Sixteen is not needed here

An aspartate sits just beyond a run of three serines, a fixed negative charge in a loop of mostly small residues. It belongs to our target, a peptidase C1A papain C-terminal domain-containing protein from Cuscuta epithymum, and the binder is an antibody Fv. Every structure and outcome here is a computed prediction, and none comes from an experiment.

The target, possibly one domain of the full protein: MHDAGSCWAFSAVAAVETLLWLKINHRLVNLSEQVILNCGVAFSSSGCTGDQFSVAFDVVQQIGIPSDEFFPYLGGSKGSCDLKTIAAVGYKIGGYTEIQGSPRERAVLDVVRNQPVSVSINGGTHNFQHYKGDIFDDPSCSASPEDQNHGVTIVGFGTSNNGKKYWKVKNSWGKTWGEDGYMRIARDQGRCGIATEAYYPNGPI

The starting design: VH: EVQLLESGGDLIQPGGSLRLSCAASGVTIVRKNMSWVRQAPGKGLEWVSIIDYSSSTYYADSVKGRFTISRDNSKNTLYLQMHSLRAEDTAVYYCARIFASDKNRVWGKGTTVTVSS VL: DIVMTQSPSFLSASVGDRVTITCRASQGLDLQLAWYQQKPGKAPKLLIQAALFLASGVPSRFSGSGSGTEFTLTISSLQPEDFATYYCQQTYSRRATFGQGTKVEIK

Modelled complex:
Amino acid sequence: MHDAGSCWAFSAVAAVETLLWLKINHRLVNLSEQVILNCGVAFSSSGCTGDQFSVAFDVVQQIGIPSDEFFPYLGGSKGSCDLKTIAAVGYKIGGYTEIQGSPRERAVLDVVRNQPVSVSINGGTHNFQHYKGDIFDDPSCSASPEDQNHGVTIVGFGTSNNGKKYWKVKNSWGKTWGEDGYMRIARDQGRCGIATEAYYPNGPI
Amino acid sequence: EVQLLESGGDLIQPGGSLRLSCAASGVTIVRKNMSWVRQAPGKGLEWVSIIDYSSSTYYADSVKGRFTISRDNSKNTLYLQMHSLRAEDTAVYYCARIFASDKNRVWGKGTTVTVSS
Amino acid sequence: DIVMTQSPSFLSASVGDRVTITCRASQGLDLQLAWYQQKPGKAPKLLIQAALFLASGVPSRFSGSGSGTEFTLTISSLQPEDFATYYCQQTYSRRATFGQGTKVEIK
Repeated sequence: MHDAGSCWAFSAVAAVETLLWLKINHRLVNLSEQVILNCGVAFSSSGCTGDQFSVAFDVVQQIGIPSDEFFPYLGGSKGSCDLKTIAAVGYKIGGYTEIQGSPRERAVLDVVRNQPVSVSINGGTHNFQHYKGDIFDDPSCSASPEDQNHGVTIVGFGTSNNGKKYWKVKNSWGKTWGEDGYMRIARDQGRCGIATEAYYPNGPI
Repeated sequence: EVQLLESGGDLIQPGGSLRLSCAASGVTIVRKNMSWVRQAPGKGLEWVSIIDYSSSTYYADSVKGRFTISRDNSKNTLYLQMHSLRAEDTAVYYCARIFASDKNRVWGKGTTVTVSS
Repeated sequence: DIVMTQSPSFLSASVGDRVTITCRASQGLDLQLAWYQQKPGKAPKLLIQAALFLASGVPSRFSGSGSGTEFTLTISSLQPEDFATYYCQQTYSRRATFGQGTKVEIK
């Protein structure tokens, strides 16, 4: 498990990597989460606070994000923000959008049809942390805004054979967690507060 | 597009009470840091209050104990409840999202509070 | 609270001049400082964020520099629409205080 400060960086990077893949001839580029950790202080107040997705996307938009070969992940440790090197080799996005609308999960669905969406979630419950498979639908997973403590990426959606709607979520806890590093979670139920806070990056790159 | 629209400014006598509202669109104010800033006629900008992502509240010393910041997440609206108003509180009051960047660092147009007998 | 001190408080200049405004903080801010432009009757407009980064739509004649406790806003060639009041604001703490402002007037 990456530390709490890095999970939003991994979610934002996954969304940008996918945007690059969709827009630049389906090239897979591994981007540096470490640059978001190093440079995010420029766009935040004096601590880890709300708006962490907006801070992550601000770094990509304003500074740039290079491949992880240039700035490998340091296991959660913060490094220096080398603006000149990053600007020389980094990719930028044109902006980002916080998804609005009611019902919120429907608004998220409309975007997920075309690209992944970074979301906050309550990932702090025992059952979430020990998730092994199937559609997660634990009603004890609080949807309260105060309990949004983790960042993940919605990469798809579907309906099971028995009619249960779900989101497909990419986590950052490695392939041994869940379904090969992914989760299916109940859709249109507000489970774990999914979709309460949702962002996607905009082109051009 | 993020927009913030203040309302509730009025002419009021010293000692009176007033509640300002800030309707937000293009941003969900739950889990955001939202601020009030004021500007007295002919004077500079003065930070007044913030409600942070966890709903903790902070106030400038000049208004502490008299003003209360709050939000209604279901209405996506920020409030500033003002009591015991003084002539020195006369100002344009701005709702602002200070701890965001670029297009998301947005100020409202302001609402005018005049405290005068 | 973090005290923000701008200098000068008032500046008289001609179109085409290079204008420099400084902002000093009572403690280190890293890069957590913004510059705003305000014209009479209008809300402040963001010019520079994170001390260095030009906001979208802001002309390239505006630039920001500095870190820590000393920050500078520069207008490389003053234009008629740049006559306004300029404010710095620290965003290092939730109590995001402003400098007293610098009024730039036409000579």

Numbering runs sequentially along each chain, without an antibody numbering scheme. That aspartate is target Asp51, initially paired with heavy-chain Arg97. Heavy-chain Lys32 forms salt bridges with target Glu98 and Glu197, while the light chain lies along target Val41 to Ser46. Each mutant is built from and compared with the incumbent, the best design so far.

We begin with heavy-chain Asn33→Trp and Phe99→His. The asparagine grazes target Asp51, and the phenylalanine rests on target Ser45. The prediction is essentially unchanged, so the starting design stays. Trp33 takes over the packing on Ser45 while His99 only brushes it, perhaps an even trade.

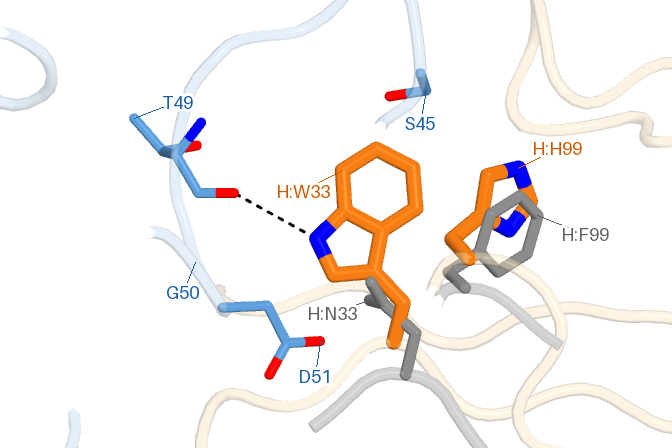
Heavy-chain Asn33→Trp and Phe99→His near target Ser45 and Asp51, with old side chains gray, new ones orange and target residues blue. Here and below, any dashes link polar atoms that lie close in one sampled model; only those that persist from model to model count as bonds in the text.

Next come heavy-chain Ser55→Gly and light-chain Arg94→Tyr, at positions with no steady hold on the target. The result is a predicted tie. Gly55 stays out of contact, and although Tyr94 reaches target Cys48, the pair is not kept.

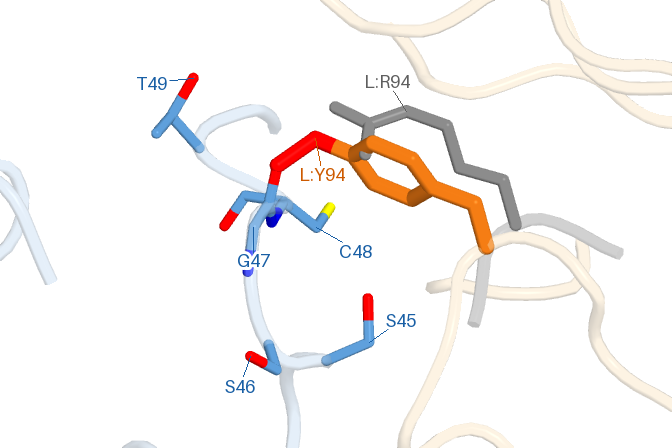
Light-chain Arg94→Tyr beside target Ser45 through Thr49.

Heavy-chain Phe99→Tyr adds a hydroxyl to the ring on target Ser45, and heavy-chain Asp102→Asn neutralizes a residue skimming target Gln61 and Gln62. Predicted binding holds level. Tyr99 packs as phenylalanine does and Asn102 remains peripheral, so the hydroxyl seems to find no use.

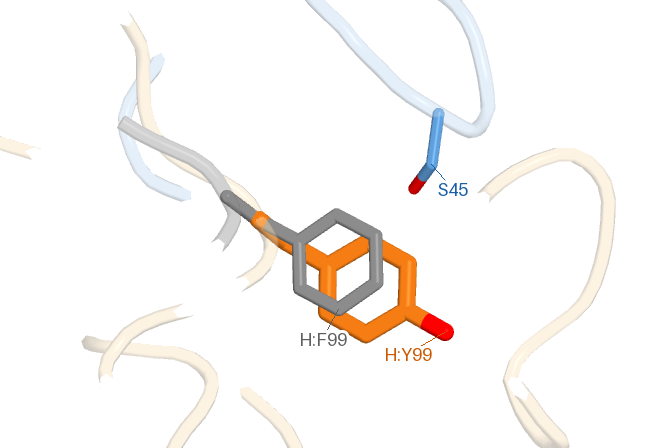
Heavy-chain Phe99→Tyr at target Ser45.

Heavy-chain Ser54→Arg lengthens a residue that has no stable contact, while heavy-chain Phe99→His changes the ring on target Ser45. This is a predicted gain, and the mutant becomes the incumbent. Arg54 hydrogen-bonds to the backbone of target Glu146, His99 packs on target Cys48, and heavy-chain Arg31 settles against target Glu197. A long, positive side chain plausibly suits this acidic surface, though neither substitution is tested alone.

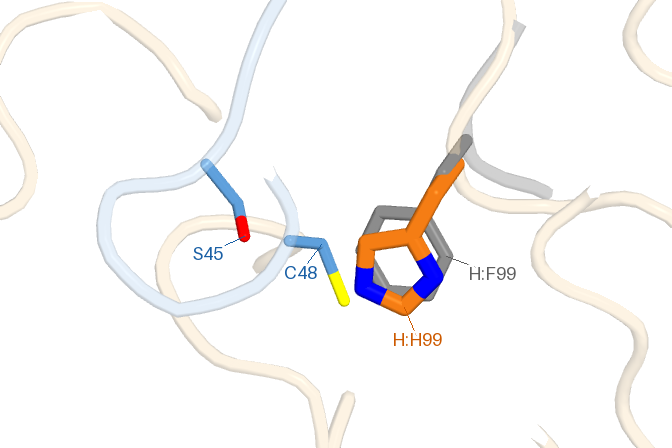
Heavy-chain Phe99→His with target Ser45 and Cys48.

Heavy-chain Arg97→Lys alters the salt-bridge partner of target Asp51, together with heavy-chain Asp102→Asn at the fringe of target Gln62. Neither gain nor loss is predicted, and the incumbent stands. Lys97 preserves the bridge, suggesting that either positive residue can serve, and Asn102 hydrogen-bonds to target Gln61.

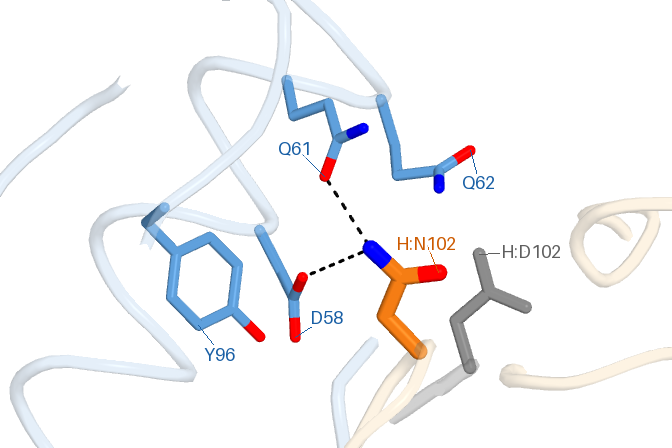
Heavy-chain Asp102→Asn among target Asp58, Gln61, Gln62 and Tyr96.

Now consider heavy-chain Arg31→Lys with light-chain Leu52→Lys. The arginine packs on target Pro145 and Gln148, hydrogen-bonds to their backbones and bridges to target Glu197, while the leucine hardly reaches target Leu83. A predicted loss follows. Lys31 keeps only Gln148, and Lys52 remains marginal. Arginine's broad, flat tip can engage several partners at once, which lysine's single amine probably cannot reproduce here.

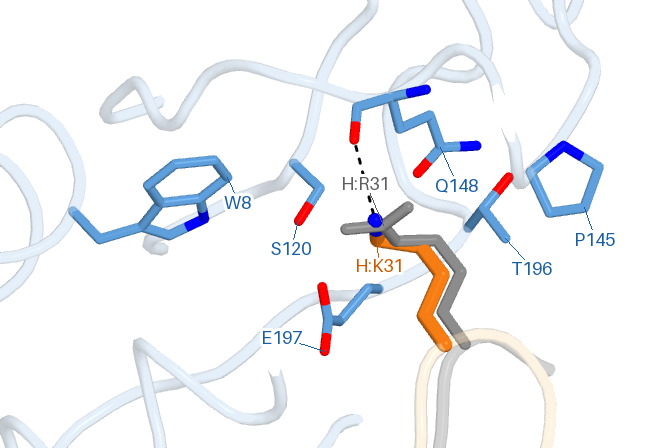
Heavy-chain Arg31→Lys amid target Trp8, Pro145, Gln148 and Glu197.

Heavy-chain Lys32→Arg changes the residue bridging target Glu98 and Glu197, and light-chain Leu52→Arg again changes the one near target Leu83. The predicted loss is large. Arg32 keeps Glu98 but trades Glu197 for target Asp51 and Tyr199, and its heavy-chain neighbours Val30 and Arg31 lose packing. The bulkier tip may unsettle this loop. However, this mutant and the previous one both put a positive charge at light-chain 52, which could share the blame.

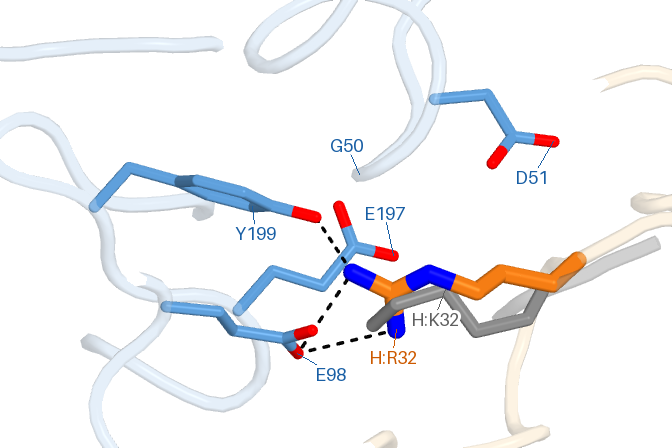
Heavy-chain Lys32→Arg with target Asp51, Glu98, Glu197 and Tyr199.

In the light chain, Asp30→Glu extends a residue lying on target Val41, and Ser93→Arg replaces one just touching target Ser45. The prediction barely moves, and neither is adopted. Glu30 loosens from the valine and Arg93 finds no steady partner, so extra length appears to buy nothing.

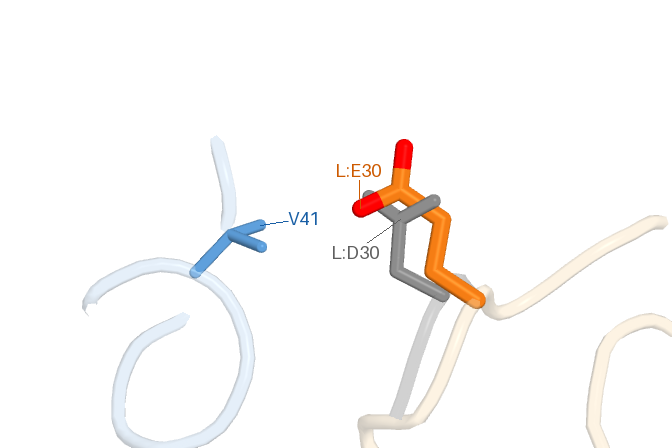
Light-chain Asp30→Glu next to target Val41.

Heavy-chain Arg105→His, at a position out of contact, is paired with light-chain Ser93→Pro at the edge of target Ser45. The pair brings a predicted gain and is carried forward. His105 still touches nothing steadily, but Pro93 packs on target Ser45 and Ser46. Proline's compact ring may fit these small residues while stiffening its own loop, although an indirect effect of His105 remains possible.

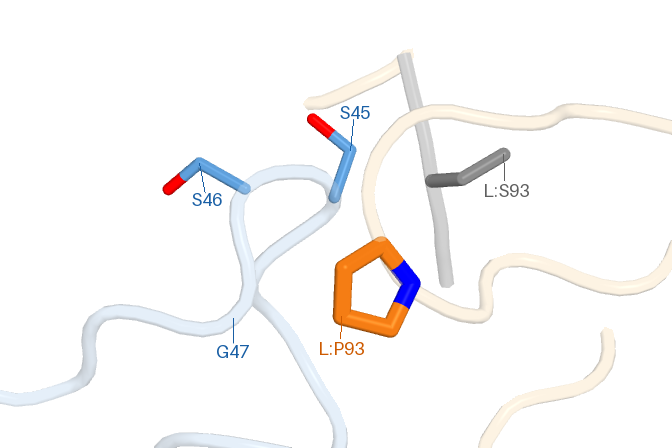
Light-chain Ser93→Pro against target Ser45, Ser46 and Gly47.

Heavy-chain Asn33→Asp and Asp102→Asn come next. In the current model, Asn33 hydrogen-bonds to target Ser45 and Gln52, and Asp102 has no steady partner. Another predicted gain makes this the incumbent. Asp33 hydrogen-bonds to and packs on Ser45, while Asn102 only skims the surface. Nearby, heavy-chain Arg54 now bridges to target Asp51, and heavy-chain Arg31 leaves target Gln148 and meets Trp8. A carboxylate is a good acceptor for a serine hydroxyl, and Asn102 has appeared in two ties, so Asp33 is the likelier contributor.

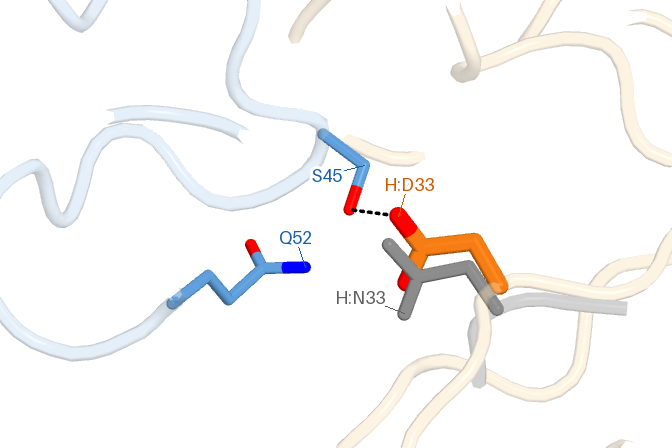
Heavy-chain Asn33→Asp near target Ser45 and Gln52.

Heavy-chain Asp33→Ile puts a hydrocarbon in place of that partner of target Ser45, and heavy-chain Ile50→Val trims a residue grazing the same serine. The outcome is a predicted loss. Ile33 merely brushes target Ser44, Val50 falls out of reach, and heavy-chain Tyr53 loses its hydrogen bond to target Ser46. Isoleucine cannot accept a hydrogen bond, which may matter in the closer polar fit that has developed here.

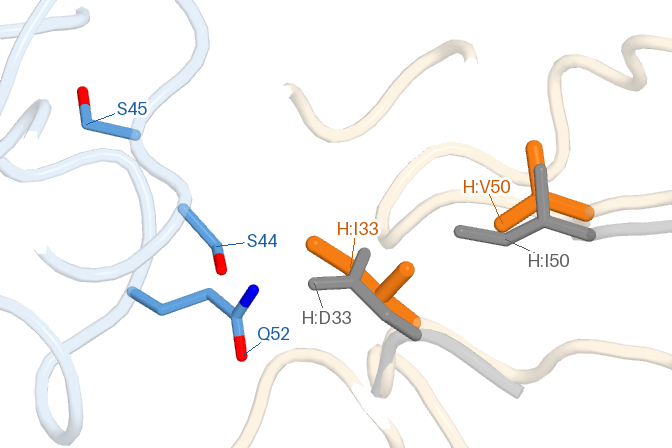
Heavy-chain Asp33→Ile and Ile50→Val with target Ser44, Ser45 and Gln52.

The following mutant combines heavy-chain Arg54→Tyr, at the salt bridge to target Asp51, with heavy-chain His99→Leu, on target Ser45. It too gives a predicted loss. Leu99 still packs on the serine, but Tyr54 offers Asp51 only a neutral hydrogen bond, and heavy-chain Arg31 loses contacts with target Trp8, Asp51 and Glu197. The missing charge pair is a plausible cause.

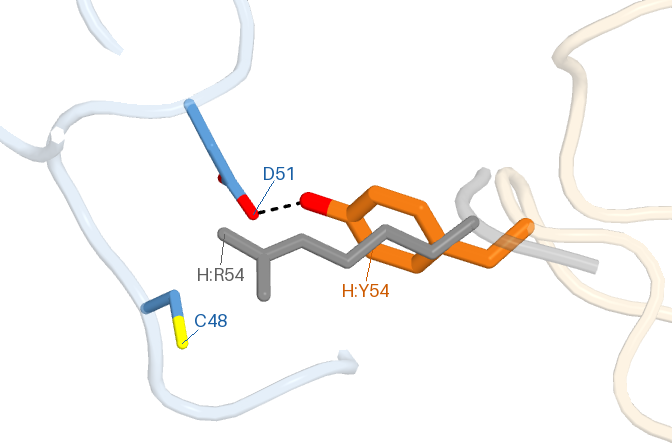
Heavy-chain Arg54→Tyr with target Cys48 and Asp51.

Heavy-chain Tyr58→Asp changes a residue with no steady contact. With it comes light-chain Arg94→Tyr, where the arginine now packs on target Ser46 and makes a backbone hydrogen bond with Ser45. The model predicts a gain, and both substitutions join the incumbent. Tyr94 packs on both serines, while heavy-chain Asp58 stays out of contact. Tyr94 featured in an earlier tie, so it may need its new surroundings, such as light-chain Pro93, or its partner may help indirectly.

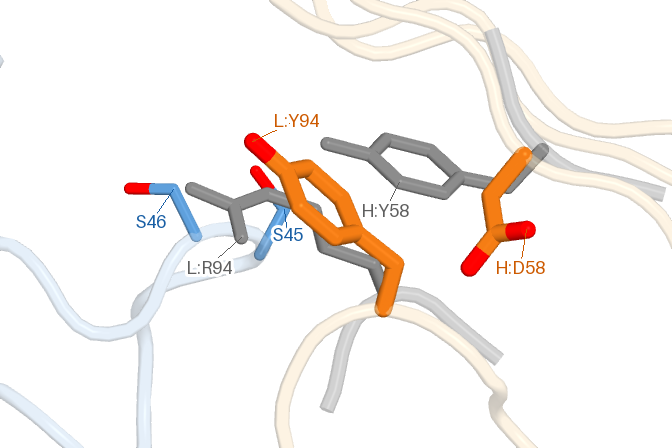
Light-chain Arg94→Tyr and heavy-chain Tyr58→Asp, shown with target Ser45 and Ser46.

Heavy-chain Tyr53→Trp is tried with heavy-chain His99→Tyr. By now Tyr53 hydrogen-bonds to target Ser46 and Asp51 and packs on both, as well as on Gln52, while His99 lies on target Ser45. The mutant shows a predicted loss. Tyr99 spreads onto target Ser44, and Trp53 packs on Asp51 and Gln52 without the hydrogen bonds. A larger ring apparently does not make up for the missing hydroxyl.

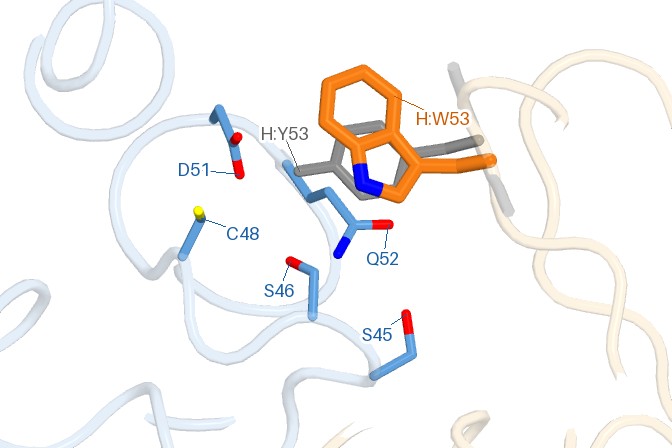
Heavy-chain Tyr53→Trp with target Ser45, Ser46, Cys48, Asp51 and Gln52.

Heavy-chain Tyr53→Ser keeps a hydroxyl but removes the ring lying on target Ser46, Asp51 and Gln52, again alongside heavy-chain His99→Tyr on target Ser45. This time the predicted loss is large. Ser53 touches only Gln52, even as Tyr99 extends to target Phe43. Because the partner substitution is the same as before, serine evidently does worse than tryptophan, probably by forfeiting packing as well as hydrogen bonds.

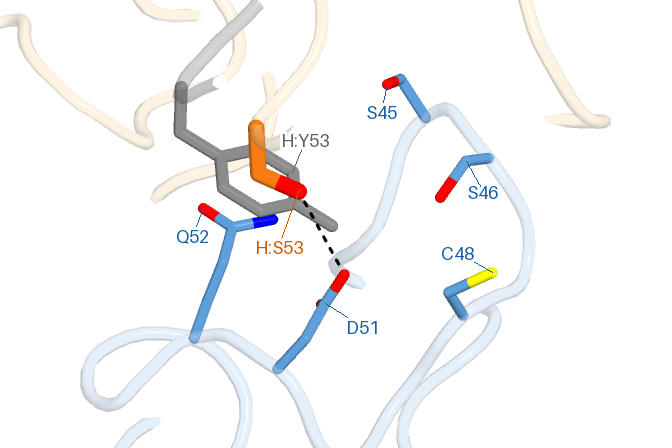
Heavy-chain Tyr53→Ser with target Ser46, Asp51 and Gln52.

Heavy-chain Tyr53→Trp, at that same contact with target Ser46, Asp51 and Gln52, now accompanies light-chain Pro93→Phe, where proline nestles on target Ser45 and Ser46. A large predicted loss results, and the antibody shifts on the target. Trp53 moves to target Thr49 and Gly50, Phe93 scarcely meets Ser45, and heavy-chain Asp33 loses its hydrogen bond to that serine. Disturbing the loop's contacts from both chains may be more than the fit can absorb.

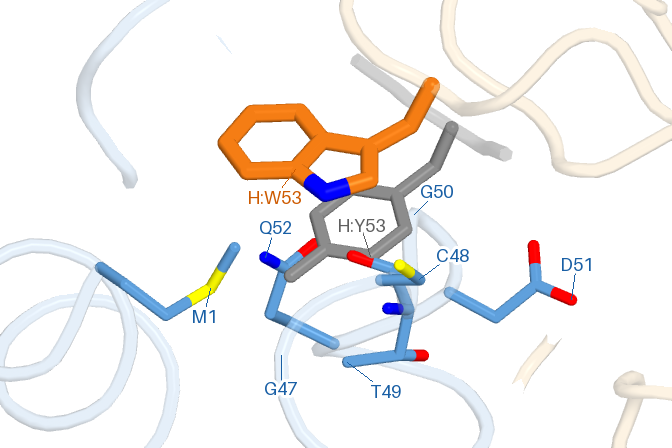
Heavy-chain Tyr53→Trp beside target Gly47 through Gln52.

The best design overall is the incumbent formed by heavy-chain Tyr58→Asp and light-chain Arg94→Tyr. It also carries heavy-chain Asn33→Asp, Ser54→Arg, Phe99→His, Asp102→Asn and Arg105→His, plus light-chain Ser93→Pro. Its predicted gain over the start is large, and its interface is modelled with confidence.

The final design: VH: EVQLLESGGDLIQPGGSLRLSCAASGVTIVRKDMSWVRQAPGKGLEWVSIIDYRSSTDYADSVKGRFTISRDNSKNTLYLQMHSLRAEDTAVYYCARIHASNKNHVWGKGTTVTVSS VL: DIVMTQSPSFLSASVGDRVTITCRASQGLDLQLAWYQQKPGKAPKLLIQAALFLASGVPSRFSGSGSGTEFTLTISSLQPEDFATYYCQQTYPYRATFGQGTKVEIK

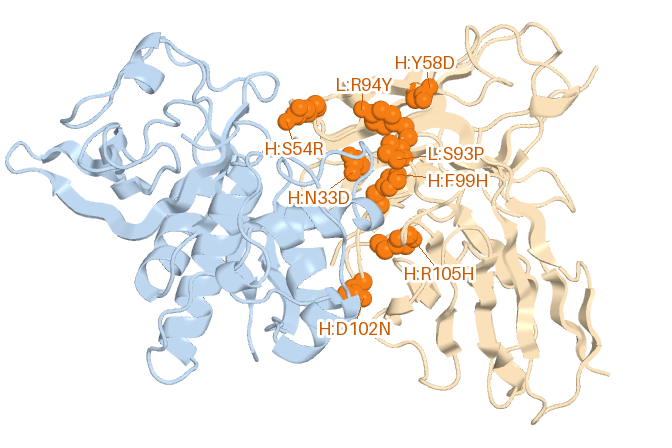
The whole final complex, with the target pale blue, the binder pale orange and side chains that differ from the start as orange spheres.

The predictions favor a close, polar fit around the target loop from Ser45 to Gln52. Heavy-chain 53 calls for tyrosine, with a ring to pack and a hydroxyl able to reach target Ser46 and Asp51. Heavy-chain Asp33 supplies an acceptor for target Ser45, and light-chain Pro93 and Tyr94 cover the two serines. Heavy-chain 99 seems more tolerant among ring-shaped side chains, with histidine retained.

The acidic surface is predicted to prefer particular positive residues in the heavy chain: arginine at 54 for target Asp51, arginine at 31 for Glu197, and lysine at 32 for Glu98. Light-chain Gln49, Ala50 and Phe53 add packing around target Phe43 and Ile63, though they are never varied.

Since substitutions always come in pairs, these preferences are inferences. With that caution, the predictions favor keeping heavy-chain Tyr53 and the charge at 54, and not swapping lysine and arginine at 31 or 32. They also weigh against isoleucine at heavy-chain 33, phenylalanine at light-chain 93 and, less certainly, a positive charge at light-chain 52.